Researcher: How can a small protein grip a surface that mixes greasy side chains with polar groups, which need new partners once water is displaced? Here the target is a DUF4262 domain-containing protein from Bacteroidota, and the binder is a 65-residue minibinder.

Target: MSNDHCQHLPISKEKIQKKIDQYGCFIVQIQEDDYLPAFVYTIGLYQQYGHPEIICFGLSVEVMASLLNDACDLIKKGQSFAPGTSYDDFLDNYPVQFITVDQAYYPYYLGTGCFFYGHNRFPALQLIWPDKQSLFPWEPEFNPNWLRKQPLLDRNSDFMFQEEKNLAVFTSRQILEGSPILYIYHDEDGDWQFLNEEETKEQDVRIVALSEIAKIDPGIKELHLLSYGQRAWRASPKDKWQWE

Starting binder: GNYVTLTREEQKLLALLFLLEALKGILSDDELKAFKEYLDRFIPRMERRKRRYEERRGGRRREWD

Structure prediction before any mutation:
Amino acid sequence: MSNDHCQHLPISKEKIQKKIDQYGCFIVQIQEDDYLPAFVYTIGLYQQYGHPEIICFGLSVEVMASLLNDACDLIKKGQSFAPGTSYDDFLDNYPVQFITVDQAYYPYYLGTGCFFYGHNRFPALQLIWPDKQSLFPWEPEFNPNWLRKQPLLDRNSDFMFQEEKNLAVFTSRQILEGSPILYIYHDEDGDWQFLNEEETKEQDVRIVALSEIAKIDPGIKELHLLSYGQRAWRASPKDKWQWE
Amino acid sequence: GNYVTLTREEQKLLALLFLLEALKGILSDDELKAFKEYLDRFIPRMERRKRRYEERRGGRRREWD
Repeated sequence: MSNDHCQHLPISKEKIQKKIDQYGCFIVQIQEDDYLPAFVYTIGLYQQYGHPEIICFGLSVEVMASLLNDACDLIKKGQSFAPGTSYDDFLDNYPVQFITVDQAYYPYYLGTGCFFYGHNRFPALQLIWPDKQSLFPWEPEFNPNWLRKQPLLDRNSDFMFQEEKNLAVFTSRQILEGSPILYIYHDEDGDWQFLNEEETKEQDVRIVALSEIAKIDPGIKELHLLSYGQRAWRASPKDKWQWE
Repeated sequence: GNYVTLTREEQKLLALLFLLEALKGILSDDELKAFKEYLDRFIPRMERRKRRYEERRGGRRREWD
């Protein structure tokens, strides 16, 4: 039916299915860009074995593909993987764990999977690797330099704002000159604004990297919880945020 | 072998095509046309936002380190 658009697709459902039939699973490799680390995931584990698909972030593409091919081989032999258990089958001297991928993330990270299956009801797990102290990203002493390598997809977050330091955000000249951040908006279209007053003149609007705002006010860390169309305000930097 | 390498935008296109197919039985022909026109502008809008951000930084010649 949509054959006019299929000629421009980077891959077809039929080609994916053929590879699943041949190899037992198919690996999608998504290249790193300015916003996200590279990541890889499987298509076919659910169809072939009733096992959740698996996604992994933040290592080299070659290593991540190797890990997922190893998972596929183990699943073919009857192994299953689940959240809440550490597994030693993947990394020399380091455990991995799995977390459930919230379906809200499927359009952002599993889009080729949704395209292949024709629905978003297939289950998915994220393979999580630890730091050099064998701590996982949710643990308090996890290496902070590695936090951005693995977004945690089991949490109800509408946006990965704190994961990407170079995210372009709106602010005001007054904020950059030292005024306090008192109003924060997460617009319906996904834009973020960090402002000193409820309304900002257009001539005073500035665009900066999110990391610049985080340097100005470390107390904005909880703002990654704002959903699209929400906003927060406070009367002073010492006050708690009031959410709308 | 058993893999494909995609950009994030290529994957987003595939996700949007899935959404379009899922909506065909629910939306009118006019609504489907409007939705398709929105999708066709989606990627360029995201690239304009990325380009605006890079133009603000580009005056410093994007040096890393």

Modeller: Every structure here, and every gain, loss or tie in binding, is a computational estimate rather than a measurement. Initially, the binder's short strand pairs with the backbone of target I27, Q29 and Q31, while its first helix lies against the target helix around G111.

Researcher: Is the binder worse after A15F, in that first helix?

Modeller: No, it is predicted to bind far better. Alanine reaches only target G111, whereas phenylalanine also covers P107 and C114. Glycine has no side chain, so it probably leaves room for a ring to lie against the target helix. This mutant becomes the best design so far.

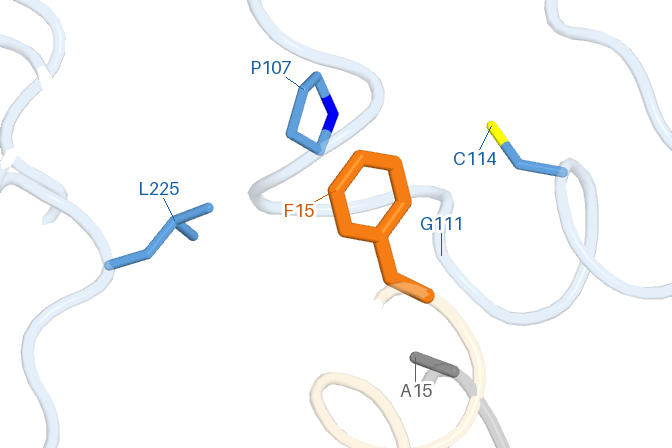
A15F beside target P107, G111 and C114, with the old side chain gray, the new one orange and target residues blue. Each close-up shows one of several predicted models, with close polar atoms joined by dashes; the discussion ignores those that don't recur across predictions.

Researcher: True or false: adding T7S+F15V weakens binding.

Modeller: True, predicted binding is weaker. Valine keeps only target G111 of the ring's partners, while either loop residue at binder position 7 just grazes target I30 and Q31. Lost coverage is the likelier cause, though neither mutation is isolated.

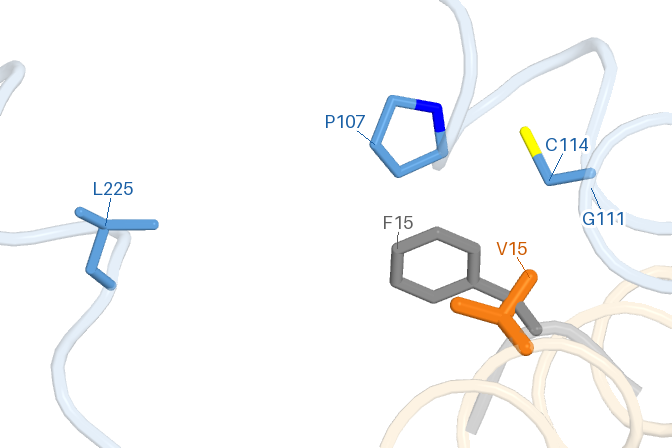
F15V beside target P107, G111 and C114.

Researcher: Briefly, how does F15I change binding?

Modeller: It sharply erodes predicted binding. Isoleucine reaches target P107 and C114 but misses G111, and binder F18 loses target C114. Being hydrophobic seems insufficient here, perhaps because a branched chain cannot lie flat.

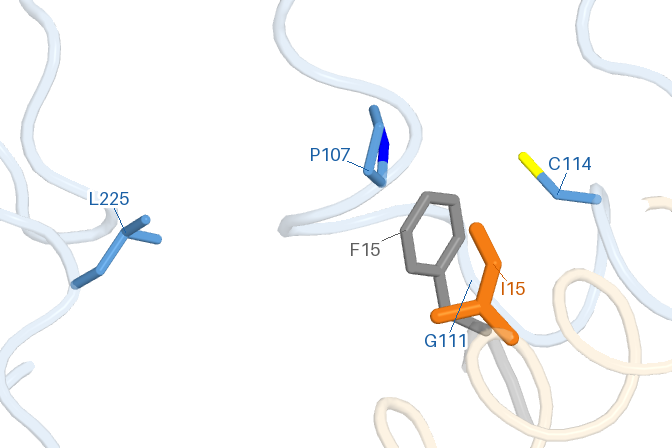
F15I beside target P107, G111 and C114.

Researcher: Is the G1Y mutant worse than the best design so far?

Modeller: No, they are predicted to be comparable. The binder's terminal glycine hydrogen-bonds through its backbone to target K19, while tyrosine finds no lasting partner. That bond looks dispensable, but glycine stays.

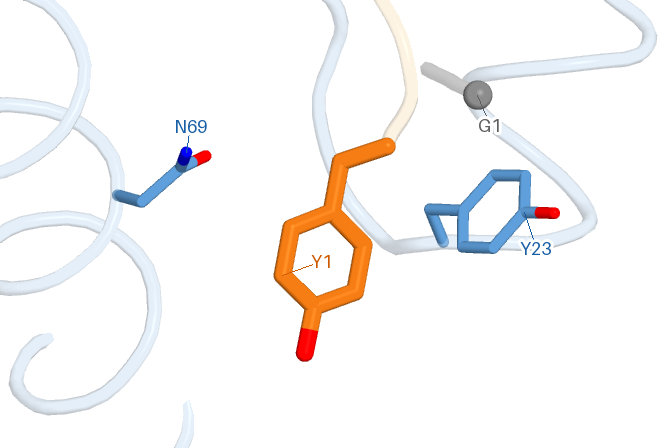
G1Y with target Y23 and N69.

Researcher: Is the binder worse after Q11N+L39I?

Modeller: No, it is predicted to bind better, and both mutations carry forward. In the first helix, asparagine keeps glutamine's hydrogen bonds to target Y41 and T112 and the backbones of Y109 and T112, though it leaves G111. In the second, isoleucine meets target H5 as leucine does. The binder repositions, and its K12 bonds to the backbone of target P107. The shorter amide may fit better, but either mutation could be responsible.

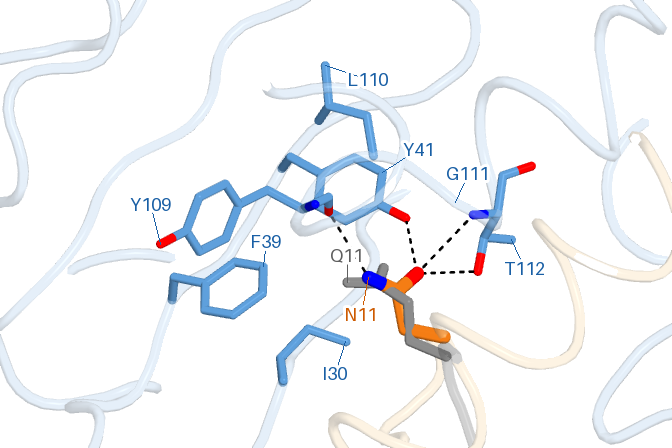
Q11N among target I30, Y41, Y109 and T112.

Researcher: True or false: R8I+R41T makes a weaker binder.

Modeller: False, computed binding barely shifts. In the first helix, R8I trades a salt bridge to target D33 and hydrogen bonds to L225 and S227 for nonpolar contact with I30 and F39. In the second, R41T drops a hydrogen bond to target Q242. New packing may offset the losses. Both arginines stay.

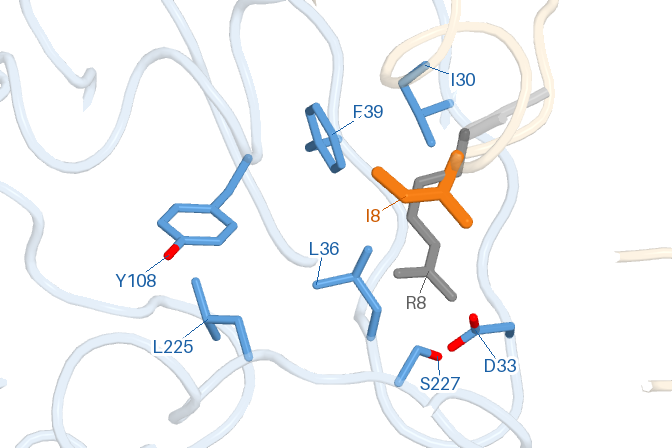
R8I near target I30, D33, L36 and F39.

Researcher: What does F18S+D40H do to binding?

Modeller: It lowers predicted binding. Binder F18 spans target C114, F115, G118 and H119, whereas serine reaches only F115. On the second helix, D40H gives up a hydrogen bond to target H5. Either loss could matter.

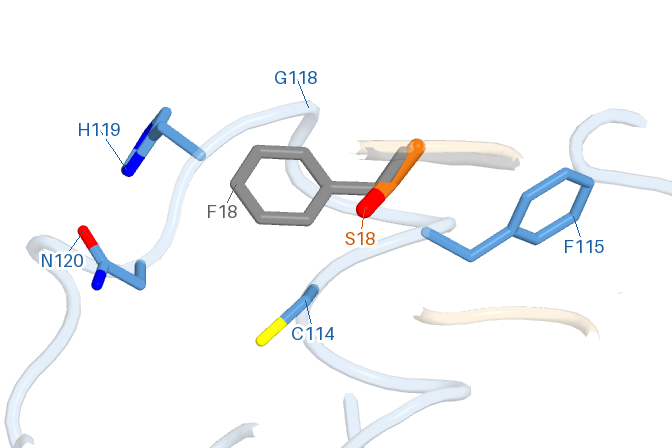
F18S near target C114, F115, G118 and H119.

Researcher: Is the R49H+W64D mutant worse at binding?

Modeller: No, it is predicted to be better, and becomes the best design so far. The contacts do not explain why. Binder position 49, on the second helix, only brushes target Q230 before and after, and loop position 64 has no persistent partner either way.

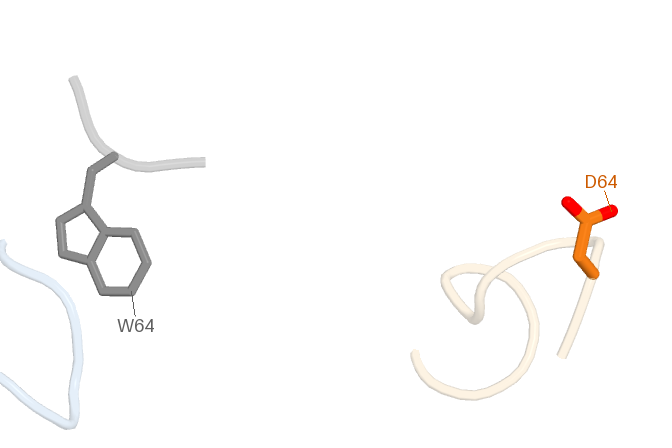
W64D, with the old binder laid onto the new pose and no target residue near enough to draw.

Researcher: Does the binder fare worse after G1S+V4I?

Modeller: No, modelled binding is about the same, and neither is kept. Isoleucine preserves valine's strand pairing and its packing against target I11, F26 and V28, plausibly because both beta-branched residues suit strands. Serine loses glycine's bond to target K19 and merely skims Y23.

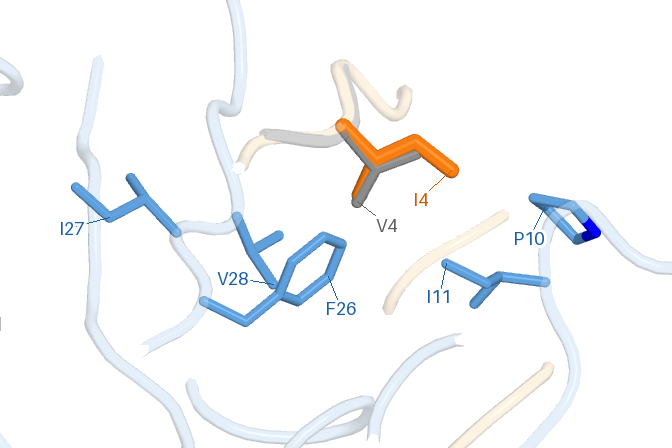
V4I beside target I11, F26 and V28.

Researcher: True or false: E10N+K36H weakens binding.

Modeller: True, predicted binding becomes much weaker. On the first helix, asparagine still rests against target P10, but on the second, histidine hardly reaches lysine's partner, target H5. The binder moves, and its R8 loses a backbone partner in target L225. Both mutations replace charged residues, and their effects cannot be separated.

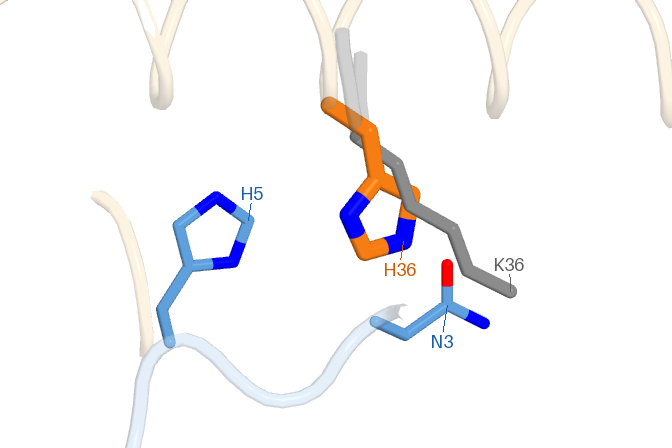
K36H near target N3 and H5.

Researcher: How does L13I+F15M change binding?

Modeller: It cuts predicted binding heavily. L13I loses faint contact with target H8 and P10, while methionine retains the ring's partners, target P107, G111 and C114. The binder settles differently, with its R8 and K12 losing bonds to the target backbone. A flexible chain may brace the helix less well, although L13I could contribute.

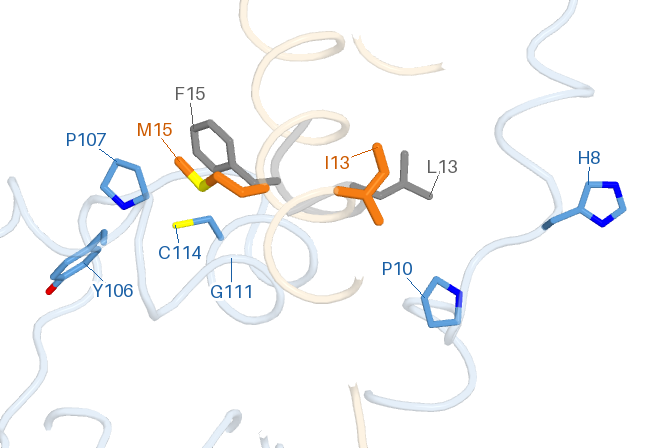
F15M and L13I with target H8, P10, P107, G111 and C114.

Researcher: Is N2Q+H49N worse than the best design so far?

Modeller: No, their predicted binding is comparable, and the pair is set aside. In the opening loop, glutamine loses asparagine's hydrogen bond to the backbone of target C25 but keeps Y23, I27 and N69. Binder position 49 still only grazes target Q230.

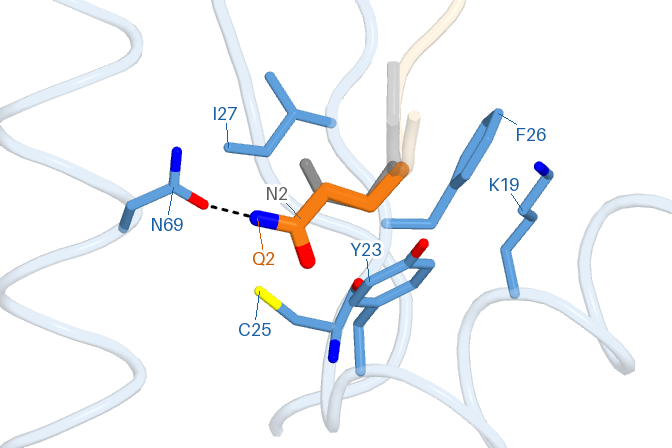
N2Q among target Y23, C25, I27 and N69.

Researcher: Is the binder worse after R41L?

Modeller: Yes, it is predicted to bind worse. Arginine's hydrogen bond to target Q242 disappears, and leucine adds no contact. The bond may help, but R8I+R41T loses it without penalty, so either R8I compensates there or leucine carries its own cost.

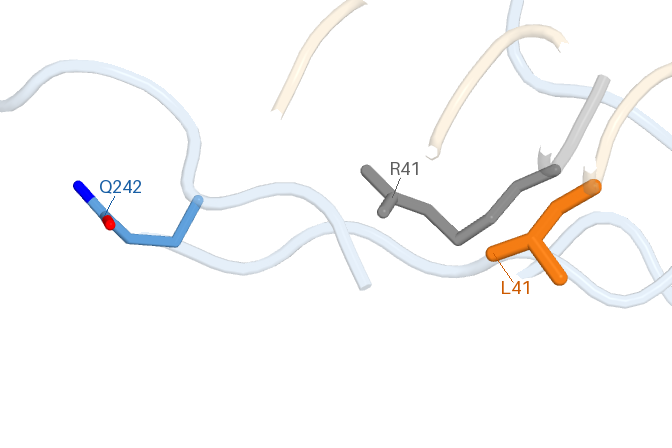
R41L near target Q242.

Researcher: True or false: N2S+Y3M makes a weaker binder.

Modeller: True, computed binding weakens. Serine keeps the backbone pairing with target I27 but lacks asparagine's bonds to C25 and N69. Methionine lies across target I27 and Q29 as tyrosine does. Serine may be too short, though removing the strand's aromatic ring could also matter.

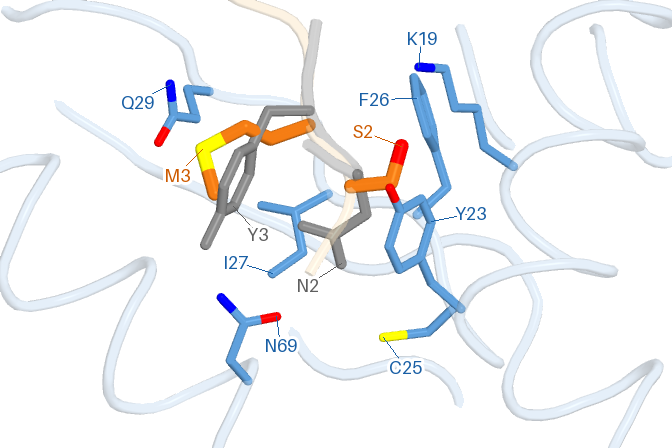
N2S and Y3M with target C25, I27, Q29 and N69.

Researcher: What is the effect of L20I+K36L?

Modeller: Predicted binding falls steeply. Binder L20 lightly touches target H5 and binder K36 leans against it, but neither replacement holds on. The binder shifts, breaking bonds from its R8 and K12 to the target backbone. The similar result for E10N+K36H implicates the lysine without isolating it.

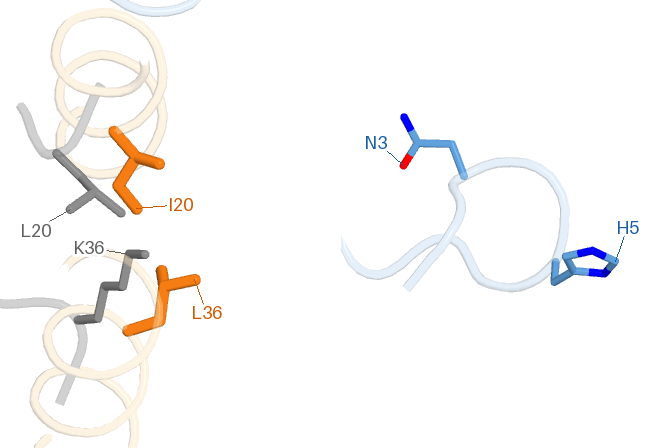
K36L and L20I near target N3 and H5.

Researcher: Is the F15Y+F18Q mutant worse at binding?

Modeller: Yes, it is predicted to be worse. Tyrosine preserves contact with target P107, G111 and C114, while glutamine keeps C114, F115 and G118 but loses H119. Both add polar groups, which may be costly to bury on this largely nonpolar patch.

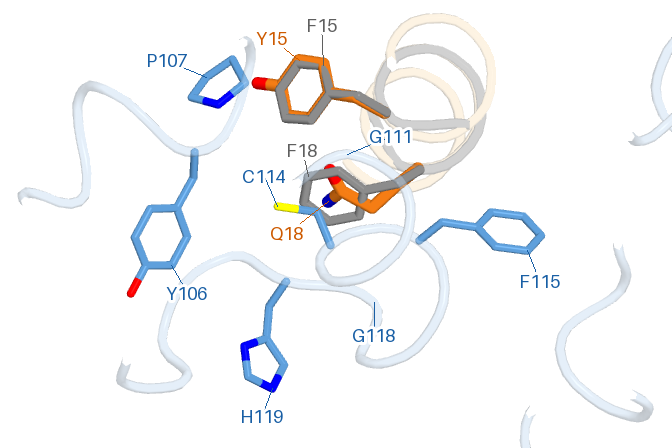
F18Q and F15Y along target P107, G111, C114, F115 and H119.

Researcher: Does the binder do worse after I39Q+H49S?

Modeller: Yes, its expected binding is far worse. Glutamine loses isoleucine's contact with target H5, binder K36 lets go of it too, and serine no longer brushes target Q230. Since binder position 49 appears to tolerate asparagine, losing the hydrophobic I39 is the likelier cause, though unproven.

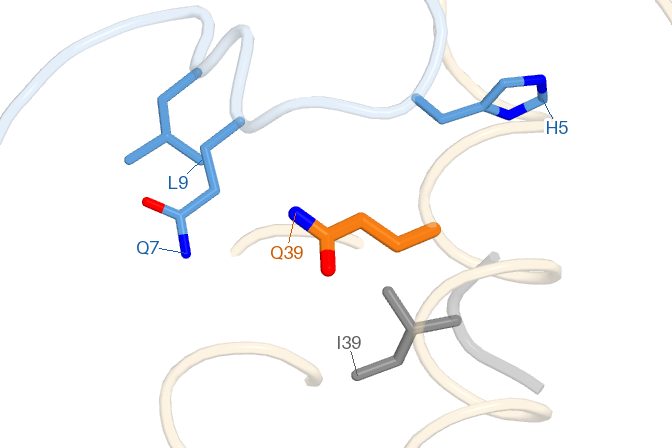
I39Q near target H5, Q7 and L9.

Researcher: Which design ranks highest overall?

Modeller: The one carrying A15F+Q11N+L39I+R49H+W64D, which is predicted to bind far better than the start and has a confidently modelled interface.

Final binder: GNYVTLTREENKLLFLLFLLEALKGILSDDELKAFKEYIDRFIPRMERHKRRYEERRGGRRREDD

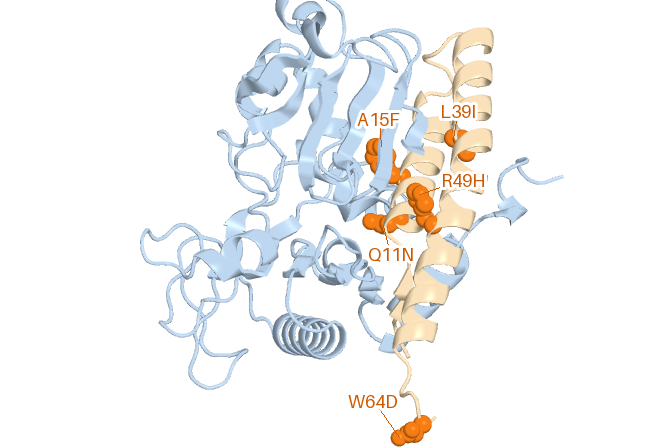
The final complex, with the target pale blue, the binder pale orange and side chains that differ from the start as orange spheres.

Researcher: What does this target want from a binder?

Modeller: The predictions most clearly favor phenylalanine at binder position 15, over target P107, G111 and C114. With less certainty, because the mutations come in pairs, they favor another phenylalanine at binder position 18 and an amide at 11 that bonds to target Y41, Y109 and T112.

They also favor keeping the paired strand, with valine or isoleucine at binder position 4, tyrosine at 3, and asparagine or glutamine at 2 reaching target N69. On the second helix, the preferred design sets K36, I39 and D40 around target H5, and binder R41 against target Q242. Binder H49 and D64 are favored together, for no evident reason at the interface.

The predictions argue against small or aliphatic residues at binder position 15 and leucine at 41. More tentatively, they discourage polar replacements at 18 or 39, serine at 2, and giving up the lysine at 36.